# An antibody Fv against a PRC-barrel domain

This site posed a problem of mixed chemistry: hydrophobic side chains lay among charged groups and loop backbone, so a binder had to cover the former without stranding the latter. The target was a PRC-barrel domain-containing protein from Candidatus Yanofskybacteria. All structures and effects on binding were computed, not measured.

Target sequence: MRLSLSQKWVDKLVNLPETGMGYQIVDVYLESGAIVRKILVINCEELVIHPPWTFFENDIQDICLSPQNKQA

Starting Fv: VH: EVQLQQSGPDLVKPGASVKISCKTSGYKETDYAMHWVKQSHGKSLEWIGGIFTLNGRQSYNQKFKDKATMTVDKSSSTGYMELRSLTSEDSAVYYCTRLGLDDDGDYVDRYWGQGTLVTVSS VL: DIQMTQTTSSLSASLGDRVTITCSASQGIDNDYNWYQQKPDGTVKLLIYYWGWHTSGVPSRFSGSGSGTDYSLTISNLEPEDIATYYCQQSQYGSRTFGGGTKLEIK

In silico complex, binder last:
Amino acid sequence: MRLSLSQKWVDKLVNLPETGMGYQIVDVYLESGAIVRKILVINCEELVIHPPWTFFENDIQDICLSPQNKQA
Amino acid sequence: EVQLQQSGPDLVKPGASVKISCKTSGYKETDYAMHWVKQSHGKSLEWIGGIFTLNGRQSYNQKFKDKATMTVDKSSSTGYMELRSLTSEDSAVYYCTRLGLDDDGDYVDRYWGQGTLVTVSS
Amino acid sequence: DIQMTQTTSSLSASLGDRVTITCSASQGIDNDYNWYQQKPDGTVKLLIYYWGWHTSGVPSRFSGSGSGTDYSLTISNLEPEDIATYYCQQSQYGSRTFGGGTKLEIK
Repeated sequence: MRLSLSQKWVDKLVNLPETGMGYQIVDVYLESGAIVRKILVINCEELVIHPPWTFFENDIQDICLSPQNKQA
Repeated sequence: EVQLQQSGPDLVKPGASVKISCKTSGYKETDYAMHWVKQSHGKSLEWIGGIFTLNGRQSYNQKFKDKATMTVDKSSSTGYMELRSLTSEDSAVYYCTRLGLDDDGDYVDRYWGQGTLVTVSS
Repeated sequence: DIQMTQTTSSLSASLGDRVTITCSASQGIDNDYNWYQQKPDGTVKLLIYYWGWHTSGVPSRFSGSGSGTDYSLTISNLEPEDIATYYCQQSQYGSRTFGGGTKLEIK
């Protein structure tokens, strides 16, 4: 399932590094207080949401790159 | 149907440069990042780098930062990778690749070019 | 950089077999792993990405699993079209490193 991000989130993400080839991994903070972790973002524009999560773009309070546990 | 078409094979001399092209057709989103991968004969794949066409940002594997230069021409949906100061170690097949969503937008898919053989001969 | 090790470089199996290909990372990669299939003609396809998800059109007989440093690709009911070389990749860190590959052959 895909969710297109509004321009404000695109503008935030384009200044952050890619996690992999063509994507970023993010944590999504919802207005409900829920945190959806480790979500794929393609091209800073499209969330790829896997079950069981469902939410709409206007539910998003914040988006941040997921923390990496290990560095090279 | 999404297709990445690469330029044909090149036989080049040591010290020369080569520029490989990768044209995308059938792709609805021309702004998606293009990445390049090297495969030497009998060896694994190596990530060279990627160009983020939305804002022009590039990232390179440190190993290739002085070897490769990536550019894009949005008007022709074509990306390029130039390899400079070629040596026999640069003889390989080079692939372009883009991540995207399938036609229905429900699945991630990764599109690959057919590969470009570069042979550096003395 | 993170090293990805596939200790088995070649594997022979019979049609209908269940085959497991393993891949070890030199440090934890937080389940951000990919599995690629390269056919003998050079055609490359991403089969399994990020946390074991399938890309479009990948048969259910393929599955990815693992955690921490140890990952695997399992093929159930091996078919002739599964003859290929399989590469793992970590994509989360630095050089986005690939494993050395495991060539799958039919006995």

H: and L: mark the antibody's heavy and light chains, each numbered sequentially; unprefixed residues belong to the target.

## Around Met21 and Tyr23

The variant with H:H35K and H:D106I ranked far below the starting design. H:His35, in CDR-H1, had hydrogen-bonded to Glu18 and the Gly22 backbone while resting against Met21; H:Asp106 only grazed Met1. No reliable pose emerged, but a flexible lysine may have been unable to reproduce the ring's interactions.

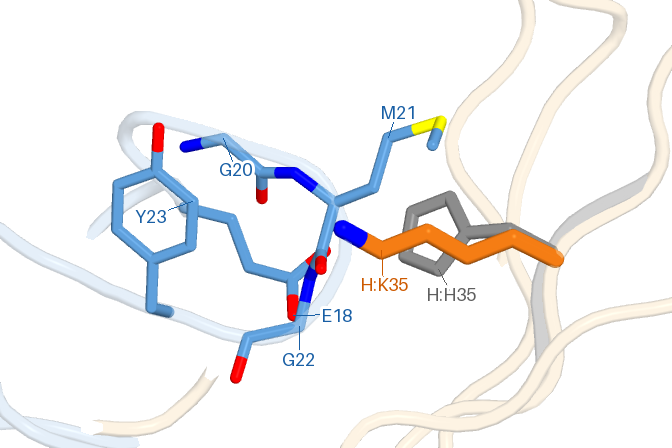
H:H35K laid onto the earlier pose near Glu18, Met21 and Gly22, with the old side chain gray, the new orange and target residues blue. The close-ups each come from a single predicted structure, whose polar contacts are dashed; the text goes by what most predictions agree on, which may be fewer bonds.

L:Q89V with L:S91F, in CDR-L3, also scored far below the start, and its placement was uncertain. L:Gln89 had hardly reached Met21, whereas L:Ser91 hydrogen-bonded to Tyr23. Phenylalanine cannot supply that bond and may have crowded the site.

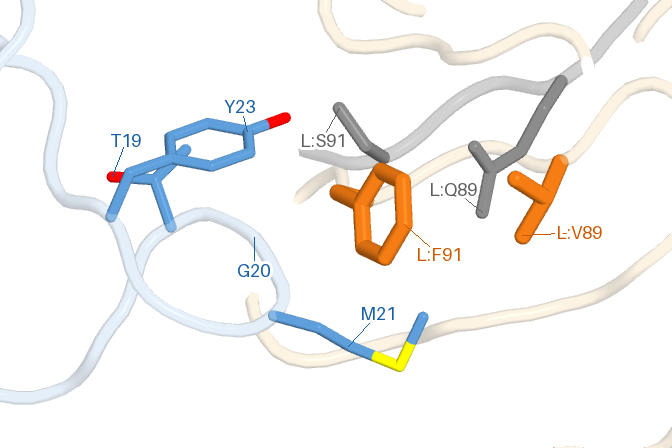
L:Q89V and L:S91F near Met21 and Tyr23.

## CDR-H2, CDR-L3 and their neighbors

H:A33S with H:F52R was expected to be a stronger binder and became the current lead. H:Ser33 kept alanine's backbone bond to Asn43 and added a hydrogen bond to Glu18. In CDR-H2, H:Phe52 had lain against Asn43 and Cys44; arginine packed on Val14 and Cys44 and bonded to the Val14 and Leu16 backbone, whose carbonyls suit its donors. Either replacement could have helped.

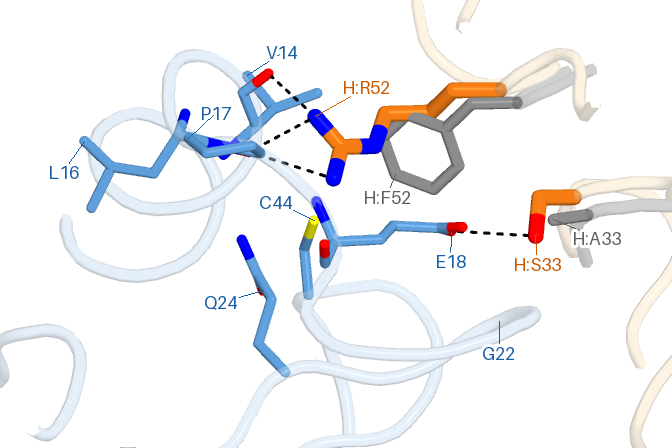
H:A33S and H:F52R near Val14, Leu16, Glu18 and Cys44.

Adding L:Q92Y and L:Y93E ranked higher again, and both were carried forward. The old residues had only brushed the target. L:Tyr92 packed against Gln68, bonded to it through its own backbone and hydrogen-bonded to the Asn69 backbone. L:Glu93 found no steady partner, suggesting that position 92 contributed more.

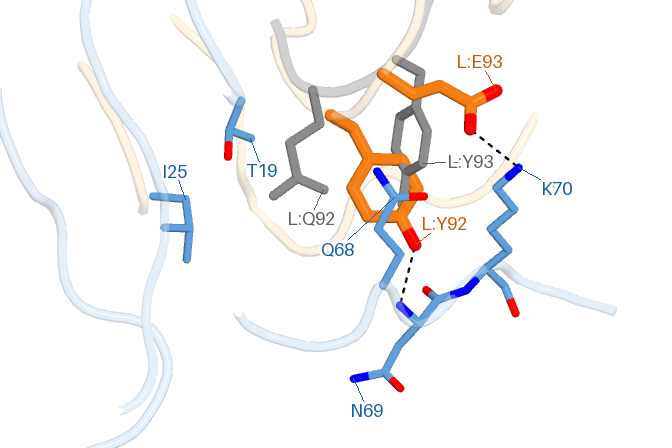
L:Q92Y and L:Y93E near Gln68, Asn69 and Lys70.

With H:R52F and H:T97R, the design was far less likely to bind, by the model. Phenylalanine still covered Val14 and Cys44 but gave up both backbone bonds, and H:Ser33 lost its bond to Asn43. H:Arg97 pressed on Met21, which threonine had scarcely touched, perhaps burying a charge.

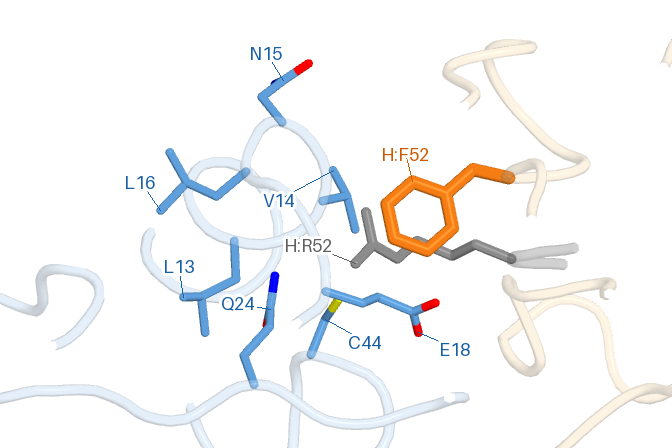
H:R52F near Val14, Leu16, Glu18 and Cys44.

H:R52K with H:L99I scored below the current lead. Lysine preserved the backbone bonds but packed on Glu18 instead of Val14 and Cys44. In CDR-H3, H:Ile99 kept leucine's contact with Gly22 and traded Tyr23 for Ile42. Either packing change could have been costly.

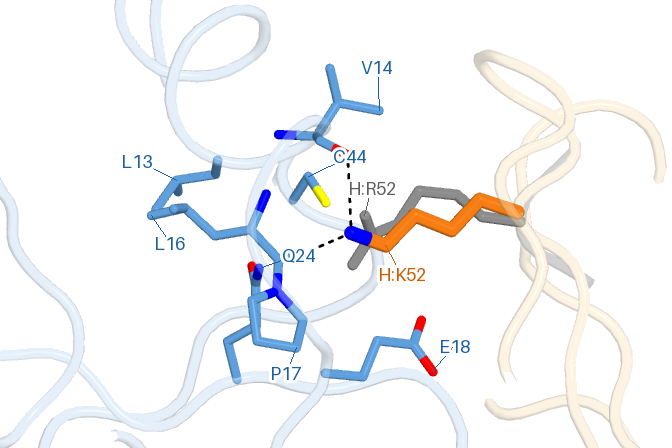
H:R52K near Val14, Leu16, Glu18 and Cys44.

The pair L:Y92I and L:R96V ranked higher and became the current lead. L:Ile92 retained packing on Gln68 without tyrosine's hydrogen bonds. L:Val96 exchanged arginine's bonds to the Glu18 and Thr19 backbone for hydrophobic contact with Met21. Meanwhile, L:Gly28 and L:Asp30 gained bonds to the backbone of Lys70 and Asn69, respectively, suggesting that the smaller side chains let CDR-L1 settle closer.

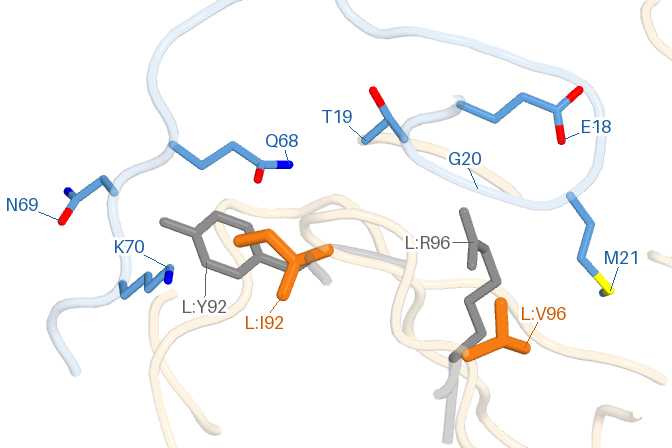
L:Y92I and L:R96V near Glu18, Met21 and Gln68.

H:R52K with H:L54M was expected to be a much weaker binder. Lysine again kept the backbone bonds while leaving Val14 and Cys44 for Glu18. H:Met54 held leucine's contacts with Val14 and Asn43 but not Glu45, and H:Val108 came away from Ile42 and Val48. Positive charge alone seemed insufficient at H:52.

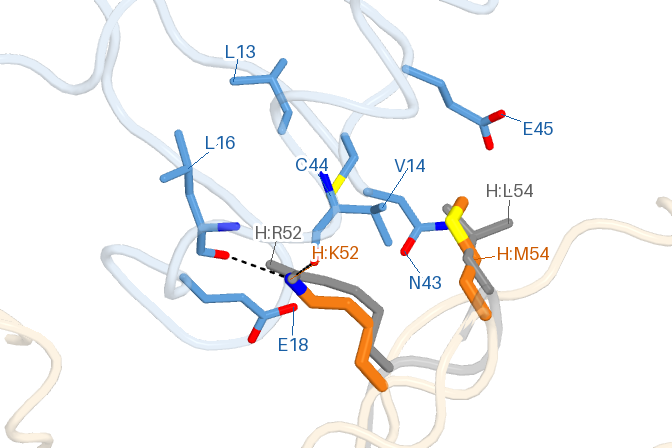
H:R52K and H:L54M near Val14, Glu18, Cys44 and Glu45.

## The light-chain face and CDR-H3

L:W53Y with L:S91G ranked lower. In CDR-L2, tyrosine lay against His50 as tryptophan had. Glycine, lacking serine's hydroxyl, lost the Tyr23 bond, the likelier cause.

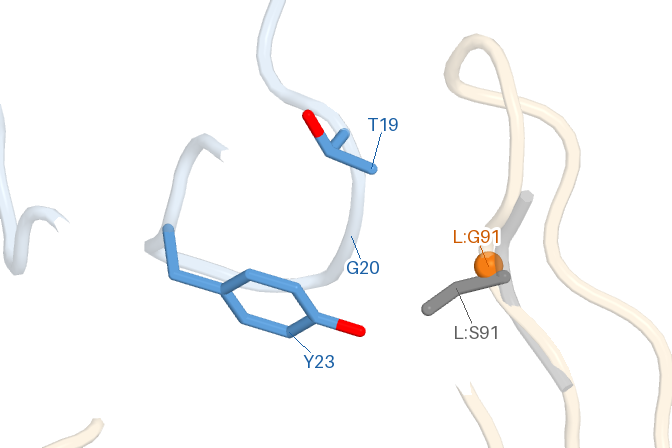
L:S91G near Thr19, Gly20 and Tyr23.

Combining L:W53Y with L:I92Y scored far below the current lead. His50 stayed covered and L:Tyr92 regained its bonds to Gln68 and Asn69, but those from L:Gly28 and L:Asp30 to Lys70 and Asn69 vanished. The ring's own bonds apparently came at its neighbors' expense.

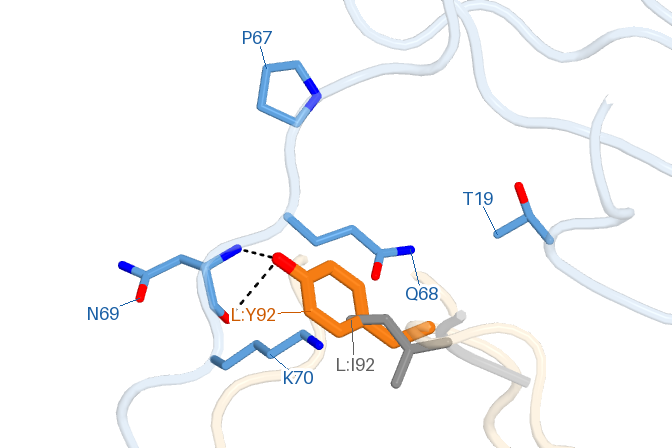
L:I92Y near Gln68, Asn69 and Lys70.

H:G100Q with L:W53Y ranked about level and was not kept. H:Gln100, like glycine, barely reached Ile42, and L:Tyr53 still met His50. L:W53Y therefore looked roughly neutral, pointing to its partners in the two preceding variants.

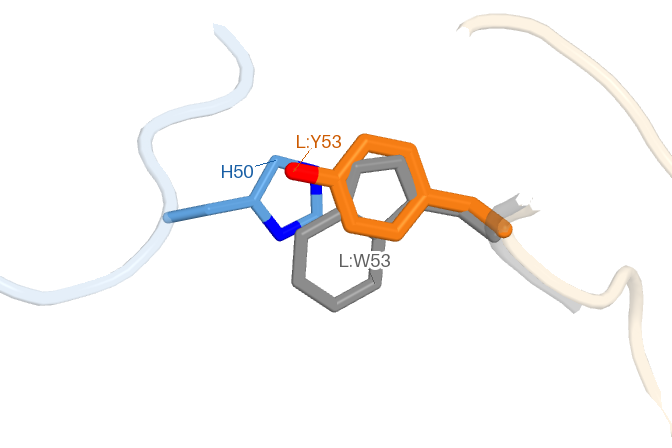
L:W53Y beside His50.

The variant carrying L:D32V and L:W53Y was less likely to bind, by the model. In CDR-L1, L:Asp32 had hydrogen-bonded to and packed against Tyr23; valine touched Ile25 instead. L:Tyr53 moved from His50 to Val48, and H:Asp31 and H:Ser33 lost their backbone bonds to Asn43. Removing a polar anchor may have let the whole pose shift.

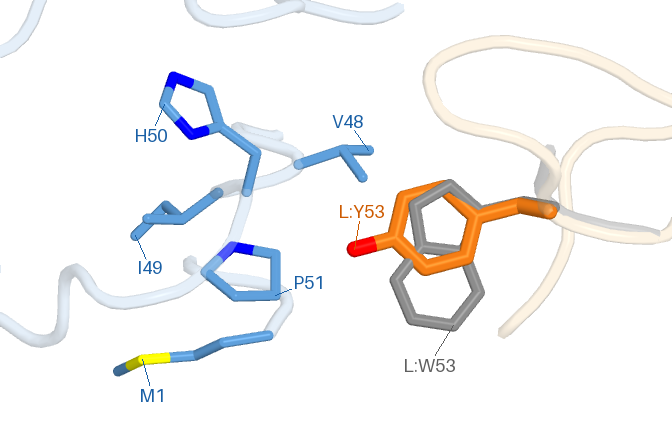
L:W53Y near Val48 and His50, with the old binder laid onto the new pose.

## Polar contacts across both chains

H:R52Y with L:W53Y ranked far lower. H:Tyr52 packed on Val14 and Glu18 and kept the Leu16 backbone bond, but lost the Val14 bond and Cys44 contact. Although L:Tyr53 stayed on His50, CDR-H1 lost bonds to Asn43 and Gly22, suggesting that the rigid ring disturbed the adjacent loop.

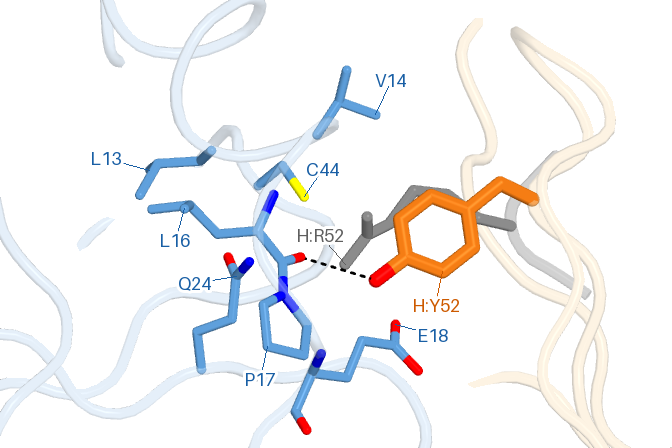
H:R52Y near Val14, Leu16, Glu18 and Cys44.

For H:S33Y with L:D32V, the model expected a much weaker binder. H:Tyr33 merely packed on Glu18, without serine's bonds to Glu18 and Asn43, and L:Val32 again left Tyr23 for Ile25. H:Arg52 lost its Val14 and Leu16 bonds, perhaps displaced by the bulky tyrosine.

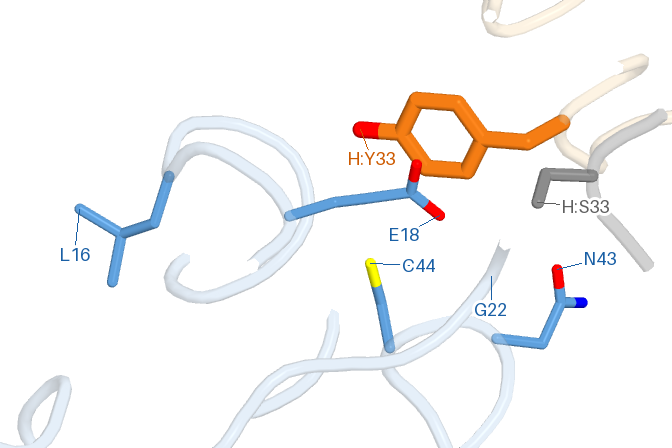
H:S33Y near Leu16, Glu18 and Asn43.

H:R110N with L:I92L scored below the current lead. H:Arg110, in CDR-H3, had packed on Met21 and bonded to its backbone; the shorter asparagine made no lasting contact. L:Leu92 still met Gln68, but L:Asp30 lost its Asn69 bond, so either replacement could have mattered.

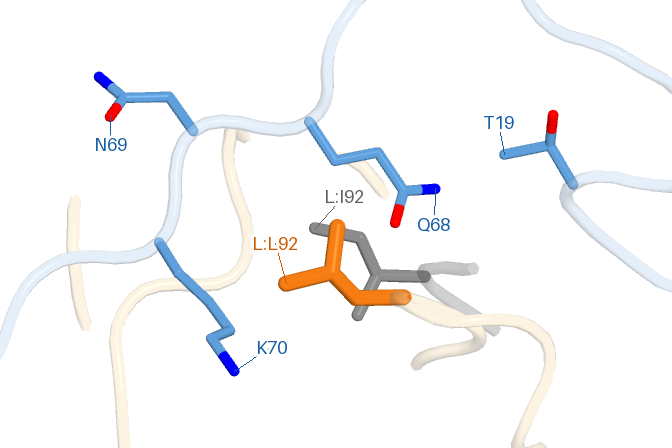
L:I92L near Gln68, Asn69 and Lys70.

H:R52Y with H:L54N ranked lower. This time tyrosine covered Val14 and Cys44, but bonded to the backbone of Asn43 instead of Val14 and Leu16. Polar H:Asn54 only skimmed Val14, giving up leucine's packing on Val14, Asn43 and Glu45. Both changes plausibly loosened CDR-H2.

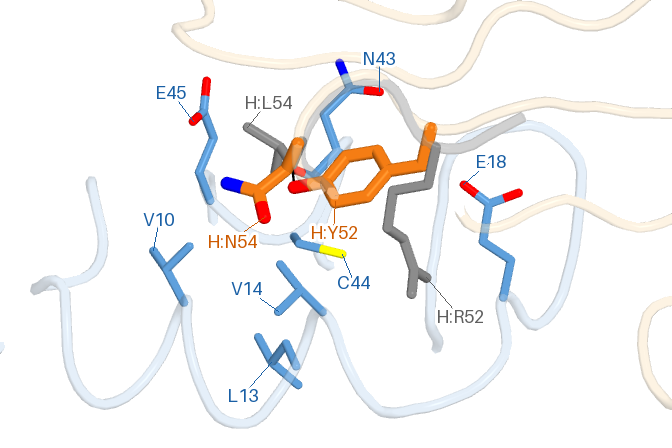
H:R52Y and H:L54N near Val14, Asn43, Cys44 and Glu45.

L:D30N with L:V96S was expected to be a weaker binder. Neutral asparagine bonded to Gln71 but lost aspartate's Lys38 salt bridge and Asn69 contacts. L:Ser96 hardly touched Met21, where valine had packed. The electrostatic and hydrophobic losses could not be separated.

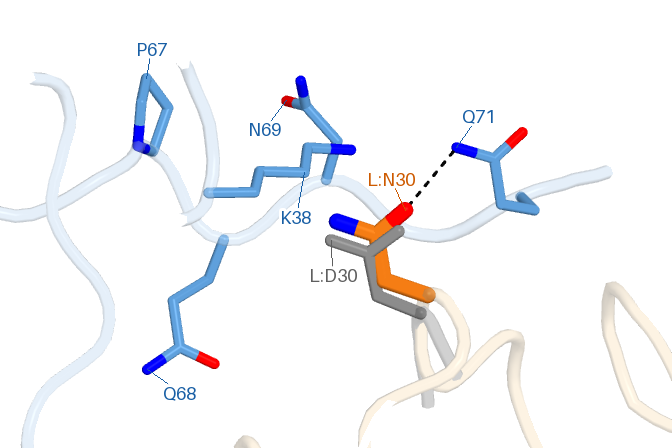
L:D30N near Lys38, Asn69 and Gln71.

## The whole interface

The best design carried H:A33S, H:F52R, L:Q92I, L:Y93E and L:R96V. It ranked far above the start, with a confidently predicted interface in which L:Glu93 formed a salt bridge to Lys70.

Final Fv: VH: EVQLQQSGPDLVKPGASVKISCKTSGYKETDYSMHWVKQSHGKSLEWIGGIRTLNGRQSYNQKFKDKATMTVDKSSSTGYMELRSLTSEDSAVYYCTRLGLDDDGDYVDRYWGQGTLVTVSS VL: DIQMTQTTSSLSASLGDRVTITCSASQGIDNDYNWYQQKPDGTVKLLIYYWGWHTSGVPSRFSGSGSGTDYSLTISNLEPEDIATYYCQQSIEGSVTFGGGTKLEIK

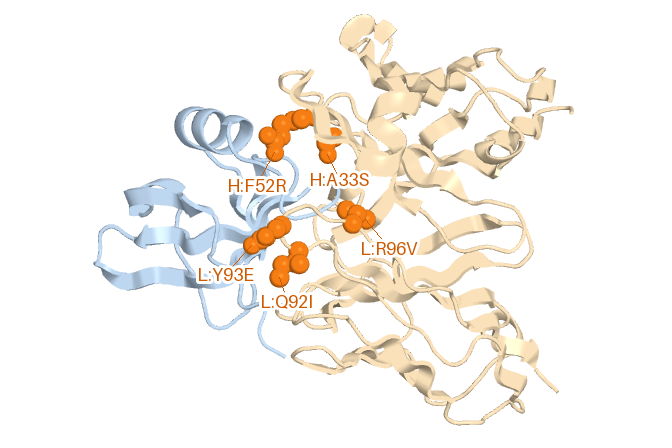
The final complex, with the target pale blue, the binder pale orange and side chains that differ from the start as orange spheres.

Replacements came in pairs, so single-position preferences remained inferences. The predictions favored enclosing Met21 with H:His35, H:Trp47, H:Arg110 and a small hydrophobic L:Val96, while compact polar side chains served Glu18 (H:Ser33, H:His35) and Tyr23 (L:Asp32, L:Ser91). At H:52 they favored arginine, which alone combined both Val14 and Leu16 backbone bonds with packing on Val14 and Cys44, supported by H:Leu54. On the light-chain side, they favored an acidic L:Asp30 facing Lys38 and isoleucine at L:92, apparently leaving CDR-L1 room to reach Asn69 and Lys70. Tryptophan or tyrosine seemed acceptable at L:53.

The predictions disfavored variants with aromatic rings at H:33, H:52 or L:91, lysine at H:35 or H:52, or arginine at H:97, as well as those that removed a hydrogen bond to Tyr23 or thinned the packing around Met21.